User: A methionine sits among aromatic and acidic side chains on a helical face of the target, a DUF4375 domain-containing protein from Eubacteriales.

The target sequence is: MEIIRREKMNFIEEALNNCHNGEDFVAAMTDIYNHFEIREILDDYHDWIRNIITIIDYDTDLQMEGLDFKSYDSQIKALKNIGLFEEAEALSLLNENSSDKDIERCYQKLALNNNYDEFWNRVYLYAERNLKGL

The starting minibinder is: MKKLERKLEFALERTKNVEDFLEFLAFFVDDPDEEEIELIKEFIKEYGDVDVDEAIEELRRLLAQ

In silico complex, binder last:
Amino acid sequence: MEIIRREKMNFIEEALNNCHNGEDFVAAMTDIYNHFEIREILDDYHDWIRNIITIIDYDTDLQMEGLDFKSYDSQIKALKNIGLFEEAEALSLLNENSSDKDIERCYQKLALNNNYDEFWNRVYLYAERNLKGL
Amino acid sequence: MKKLERKLEFALERTKNVEDFLEFLAFFVDDPDEEEIELIKEFIKEYGDVDVDEAIEELRRLLAQ
């Protein structure tokens, strides 16, 4: 059965067909900021794609405003699924009772301030393995 | 206020039109006050042919979701 076929695929479907490595796929997922309507159907896509978009949002928010005491439960889950356990552990120490000093100490431990390239290389590897069915 | 300016700069860089700009802000900006709304209006004017009051009304609608 085919529901009314659109003339072109959305950016996720294009990336799944056209990207040959994890880095290109992850870069393609930043188009989420020009396709906010796609967020309503992200549950239709595999978990590994949603994990990558969660990490993109996490990084964007972190670069724009730093770290806050808010809940990072979804980010922690995505980080663990990707294998970024040190980042997930650091975030898991925060809660609504955290002091500004606790938040700053956590911030200084994050990959943005330490081994940022290695963080993204892990994300790229995760994307690439999933693209290739591994 | 400095955090908002950075968010507005990211929104301009990452989005291609005013509608996506407003969606970006609704996703990343929490409960803007009156001063923050005035700054958002200034950035919306960069898009030219945009009714600023209508754009702010749309932003408030998005934030209420």

How does the binder meet that methionine?

Reply: The methionine is target M64, and binder R6, K7, F10, F24 and F28 gather around it from the first two helices. The interface extends to target Y33, N34 and F36. All structures and binding effects here come from computation, not measurement. Each trial is compared with the parent, the best design so far.

User: Binder R6 hydrogen-bonds to the backbone of target Q63 and touches M64, while binder F28 rests against target Y33, T60, D61 and M64. Does R6S with F28R make a tighter or a looser binder?

Reply: Much looser, by prediction. No reliable pose emerges. Losing an aromatic ring and a backbone hydrogen bond could both matter, but this trial cannot separate them.

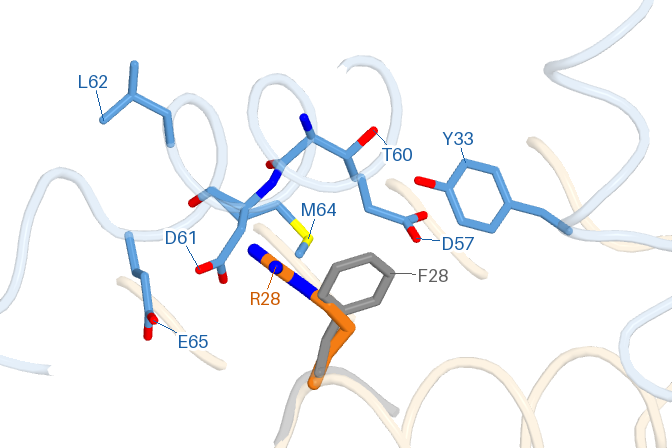
F28R is laid onto the parent's pose, with the old side chain gray, the new one orange, and target residues including Y33, D61 and M64 blue. These views use one predicted model apiece and draw its polar contacts as dashes; the text counts only contacts that most of the models share.

User: Binder F10 touches target Q63 and M64, binder R14 meets target Y33 and N34, and binder F27 lies against target F36, R39 and D57. With F10I, R14M and F27L, would binding remain the same?

Reply: No, it is predicted to decrease sharply. The binder cannot be placed with confidence, and no single substitution can take the blame.

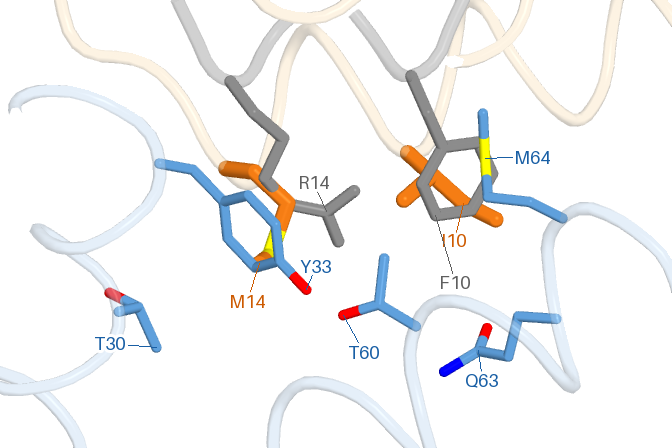
R14M and F10I are shown with target Y33, T60, Q63 and M64.

User: Is R6H alone harmful or helpful, given that arginine's contacts with target Q63 and M64?

Reply: Harmful, the prediction suggests, so the start remains the parent. The pose is uncertain, but histidine is shorter and mostly uncharged, and may not reach the target backbone as arginine does.

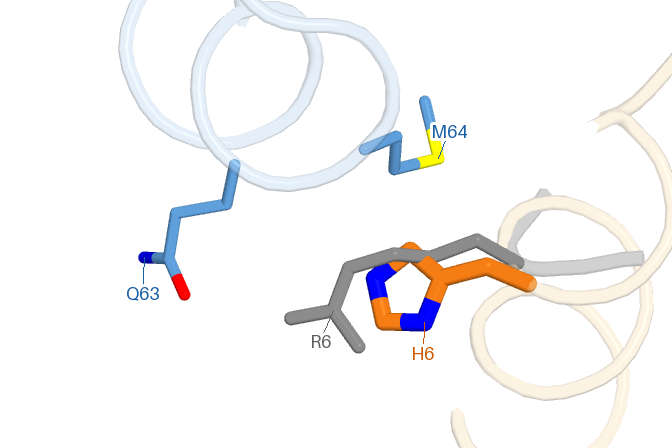
R6H is laid onto the parent's pose beside target Q63 and M64.

User: Binder N17 is in a loop with no steady target contact, and D20, in helix 2, touches target N34. Is the variant with N17T and D20P tighter or looser?

Reply: Much tighter in the prediction, and it becomes the parent. Binder T17 still has no steady contact and P20 still touches target N34, so contacts do not explain the gain. Proline restricts the backbone and often suits the beginning of a helix, so it may steady helix 2.

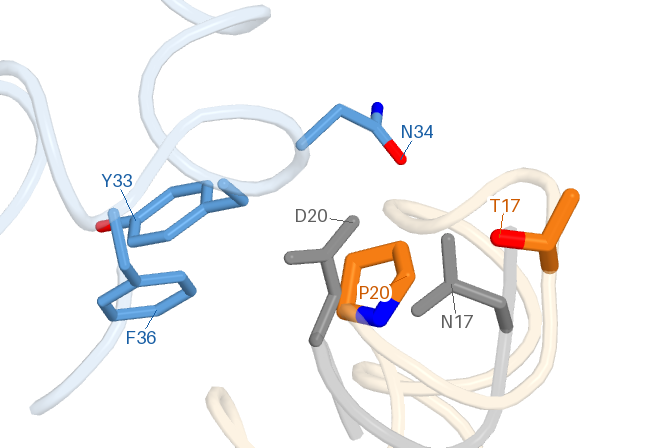
D20P and N17T are shown with target Y33, N34 and F36.

User: Binder F10, in helix 1, lies against target Q63 and M64. If F10Y were the only difference from this parent, would binding remain the same?

Reply: Yes, predicted binding is about the same, and the parent keeps F10. Tyrosine preserves the packing and adds a hydrogen bond to target Q63, which perhaps only repays the cost of taking those polar groups out of water.

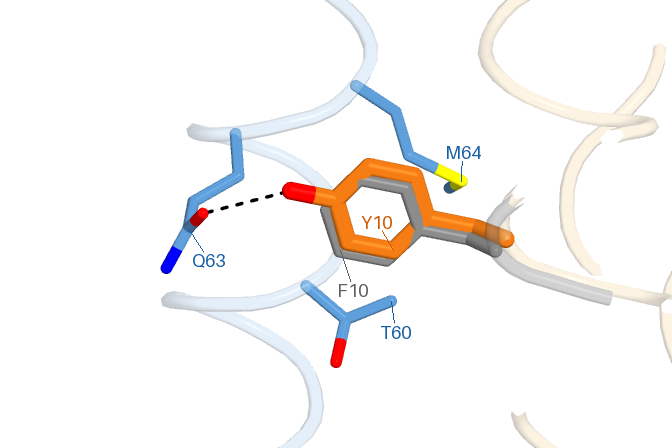
F10Y is shown beside target T60, Q63 and M64.

User: In the same helix, binder K3 only grazes target E65, while binder K7 lies along target M64 and E65 and forms a salt bridge with the latter. Is K3D with K7L harmful or helpful?

Reply: Very harmful, as modelled, with no dependable pose. Removing both positive charges and adding a negative one probably suits the area around target E65 poorly.

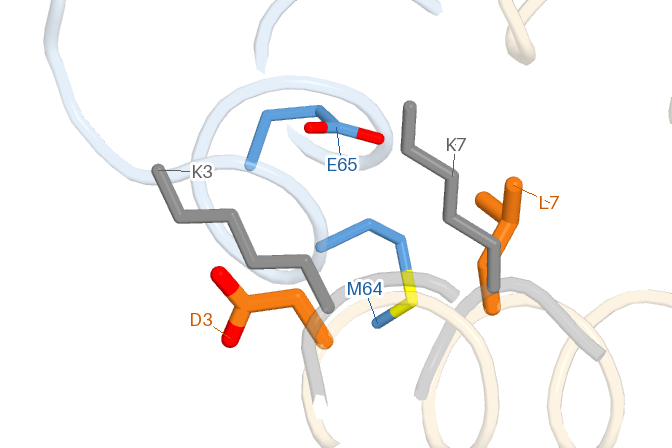
K7L and K3D are shown with target M64 and E65.

User: With only K7L, replacing the lysine paired with target E65, is the binder tighter or looser?

Reply: Far looser by prediction, again without a trustworthy pose, so the loss does not require K3D. Leucine could in principle pack against target M64, but it cannot form a salt bridge, which suggests that the charge matters.

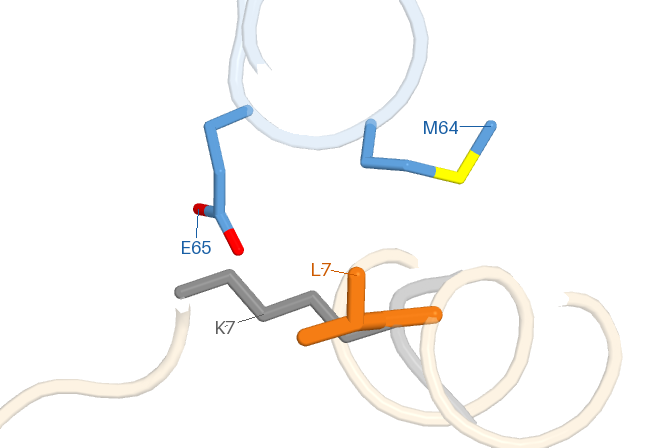
K7L is shown beside target M64 and E65.

User: In this parent, binder F28 on helix 2 contacts target Y33, T60 and M64. Would binding remain the same with F28L?

Reply: No, computed binding falls steeply, and the pose is unresolved. Leucine is still hydrophobic, so the site seems to need more than that, probably the size and flat face of the ring.

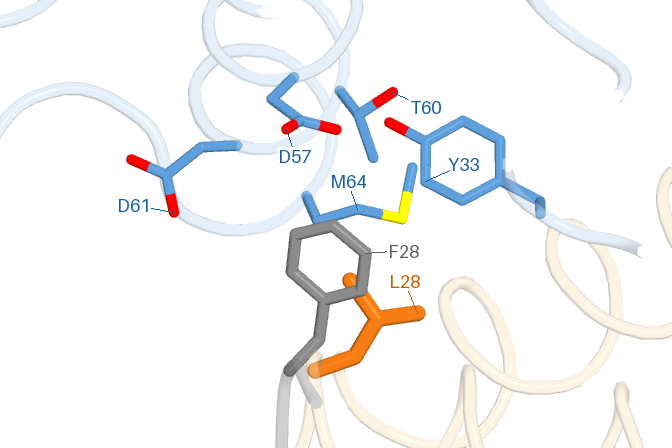
F28L is shown among target Y33, T60, D61 and M64.

User: Binder E46, in helix 3, has no lasting contact with the target. Is E46G harmful or helpful?

Reply: Helpful, according to the prediction, and it is carried forward. G46 makes no steady contact either, but binder T15 now touches target Y33. A small adjustment of the binder's fold is possible, though the contacts leave the cause open.

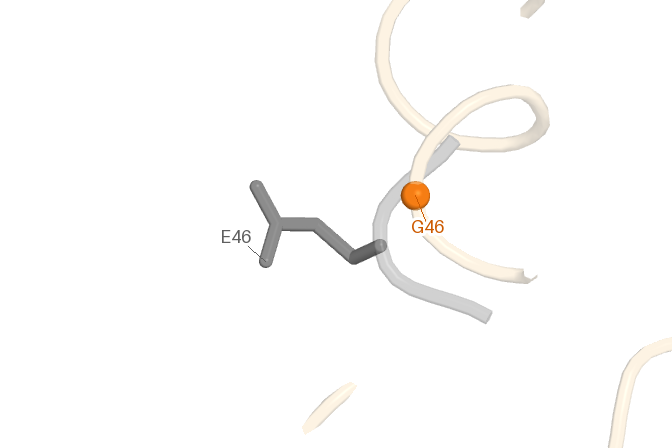
E46G is shown with no target residue close enough to draw.

User: Binder K7 meets target M64 and E65, and binder F28 now touches target Y33, T60, D61 and M64. Does K7W with F28Y bind more tightly or more loosely?

Reply: Far more loosely in the model, with no convincing placement. Tryptophan gives up the charge, and tyrosine adds a hydroxyl where there may be little room. Either could be responsible.

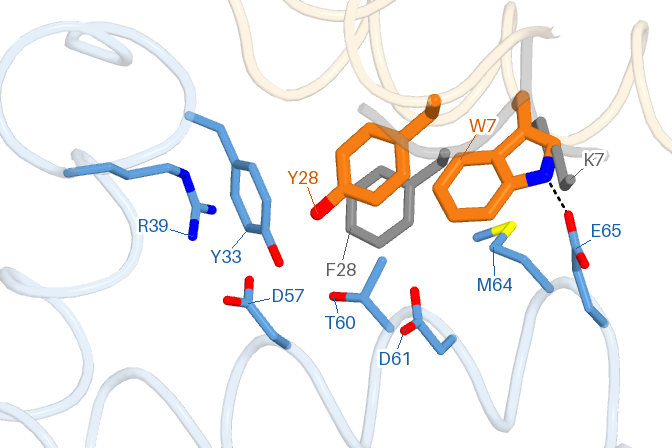
F28Y and K7W are shown with target Y33, T60, D61, M64 and E65.

User: Binder P20 touches target N34, and binder F24, a turn along helix 2, spans target Y33, F36, T60 and M64. Would P20F with F24S leave binding the same?

Reply: No, a large decrease is expected, and the pose is uncertain. Serine would probably leave a gap in the middle of the hydrophobic interface, although losing the proline may also contribute.

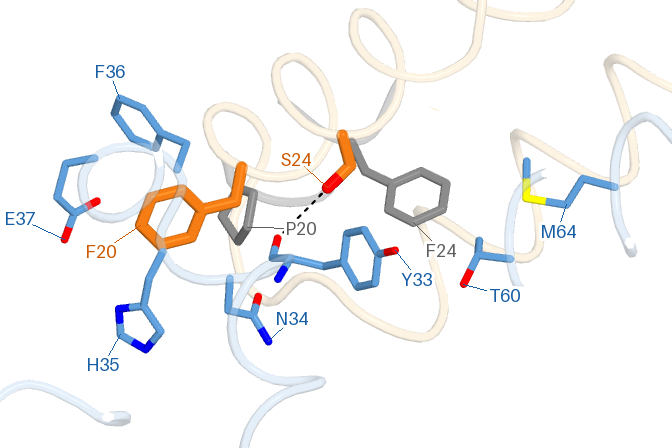
F24S and P20F are shown with target Y33, N34, F36, T60 and M64.

User: Binder R6 now just brushes target Q63 and M64, binder F27 rests on target F36 and R39, and binder F28 sits against target Y33, T60, D61 and M64. Are R6Y, F27N and F28M together harmful or helpful?

Reply: Strongly harmful, by prediction. There is no reliable pose to inspect. Removing neighboring rings from helix 2 plausibly costs packing, but the individual effects are unknown.

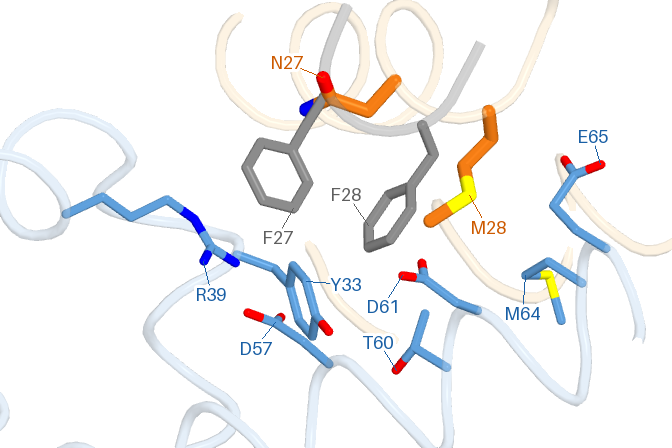
F28M and F27N are shown with target Y33, R39, D57, D61 and M64.

User: K7E reverses the charge of the binder lysine that touches target M64 and pairs with E65. Is that tighter or looser?

Reply: Much looser, as computed. Binder E7 still touches target M64 but puts a negative charge beside E65. Binder F10 gains contact with target T60, while binder R14 loses its hydrogen bond to that threonine. Together with K7L, this points to the salt bridge as lysine's main contribution.

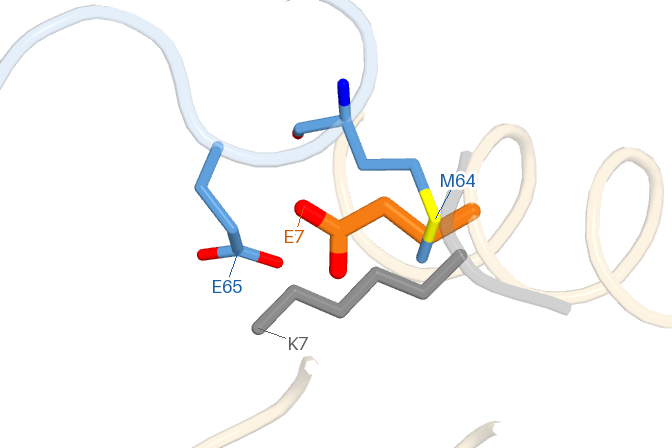
K7E is shown beside target M64 and E65.

User: Binder F27 leans on target F36 and R39. If F27R were the only difference, would binding remain the same?

Reply: No, it is predicted to drop greatly. The new arginine forms a salt bridge with target D61 but sits near the positive target R39, and the ring's packing is gone. Binder K7 also stops packing against target E65, binder T15 leaves target Y33, and binder R14 loses its hydrogen bond to target T60. The added salt bridge apparently cannot make up for all this.

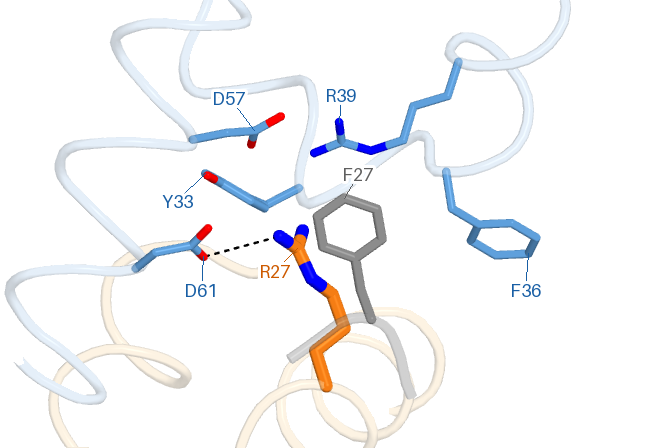
F27R is shown with target F36, R39, D57 and D61.

User: Is F28K harmful or helpful, replacing the ring that meets target Y33, T60, D61 and M64?

Reply: Very harmful in the prediction. Lysine pairs with target D61 and still touches M64, but loses Y33 and T60. As with leucine, the likely problem is that it cannot fill the space as phenylalanine does.

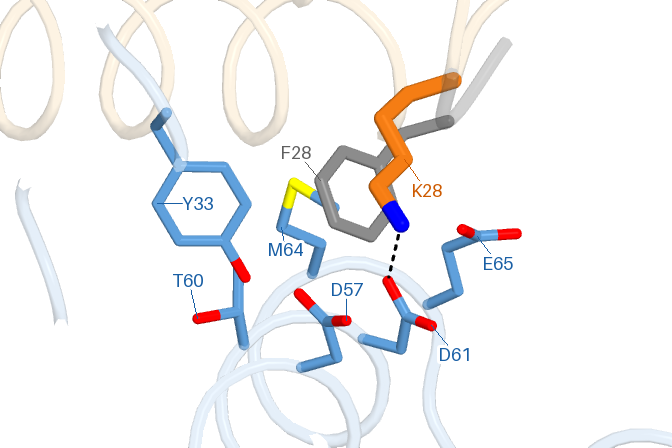
F28K is shown among target Y33, T60, D61 and M64.

User: Binder P20 touches target N34. Is P20D, restoring the starting residue, tighter or looser than the parent?

Reply: Looser, by prediction, so proline stays. Aspartate also touches target N34, and binder F27 even gains contact with target D57. This isolates a benefit from proline, probably through backbone shape, though it does not show that proline supplies the whole earlier gain.

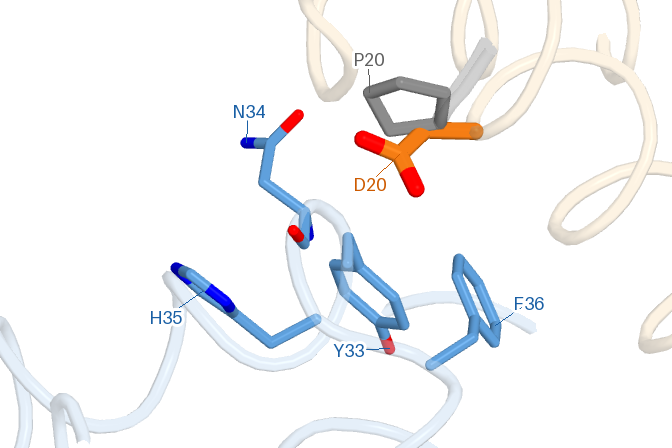
P20D is shown beside target Y33, N34, H35 and F36.

User: Binder F10 contacts target Q63 and M64, while binder K2, near the chain's start, and F43, in helix 3, have no steady target contact. Would binding remain the same with K2S, F10M and F43Y?

Reply: No, it is predicted to increase, and all three enter the parent. Binder M10 keeps the same partners, and S2 and Y43 remain off the interface. Flexible methionine may fit more closely against target M64, but the gain belongs to the set.

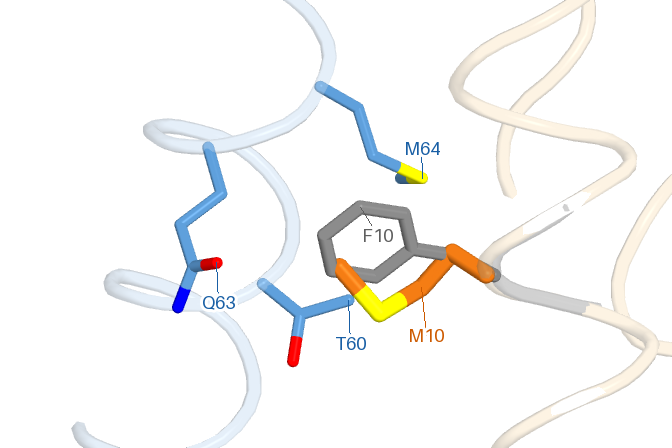
F10M is shown beside target T60, Q63 and M64.

User: Binder M10 meets target Q63 and M64, binder P20 meets target N34, and binder F27 now meets target F36, R39 and D57. Are M10F, P20G and F27R together harmful or helpful?

Reply: Severely harmful, as modelled, with no settled pose. F27R might suffice, given its effect alone, and glycine may also make helix 2 less stable.

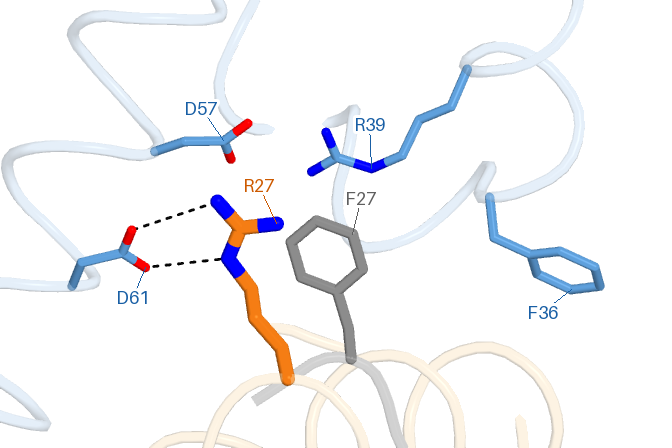
F27R is shown among target F36, R39, D57 and D61.

User: Binder E23, in helix 2, lies against target F36. Is the E23V variant tighter or looser?

Reply: Much looser in the prediction, so the parent stands. Valine still touches target F36 and binder M10 gains target T60, but binder F28 loses target T60 and D61. Valine branches close to the backbone and suits helices less well, so it may shift how helix 2 sits.

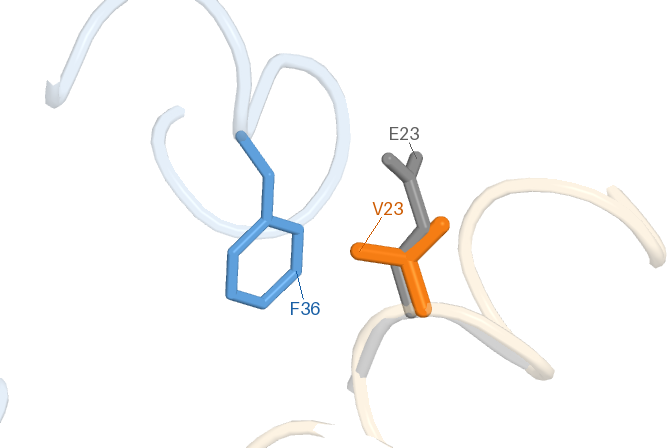
E23V is shown beside target F36.

User: Which design ranks best overall?

Reply: The one carrying K2S, F10M, N17T, D20P, F43Y and E46G. It is predicted to bind far better than the start, with a confidently modelled interface.

Its sequence is: MSKLERKLEMALERTKTVEPFLEFLAFFVDDPDEEEIELIKEYIKGYGDVDVDEAIEELRRLLAQ

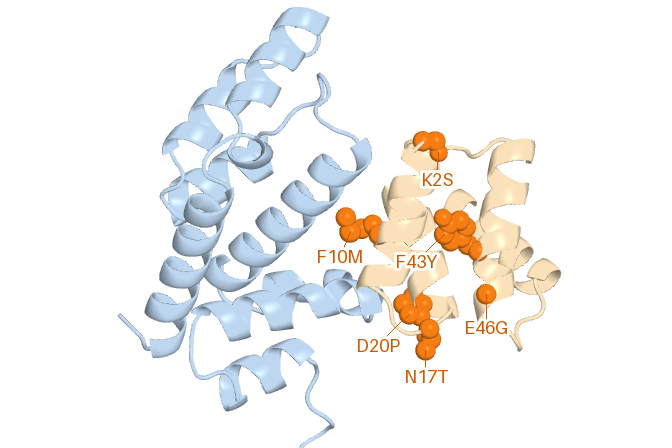
The whole final complex is shown with the target pale blue, the binder pale orange, and side chains that differ from the start as orange spheres.

User: What does this target want from a binder?

Reply: The predictions favor phenylalanines at binder positions 24, 27 and 28, covering target Y33, F36, T60 and M64. Single substitutions support F27 and F28, while the case for F24 rests on its contacts and a paired change. They also favor lysine at binder position 7 to pair with target E65, arginine at 6 to reach the target backbone near M64, proline at 20, and glutamate over valine at 23. Binder position 10 is more tolerant, accepting phenylalanine, tyrosine or methionine, and glycine at 46 appears to help from outside the interface.

They disfavor removing or reversing the charge at binder position 7, shrinking the aromatic side chains of helix 2, and trading those rings for positive residues, even when that adds a salt bridge to target D61.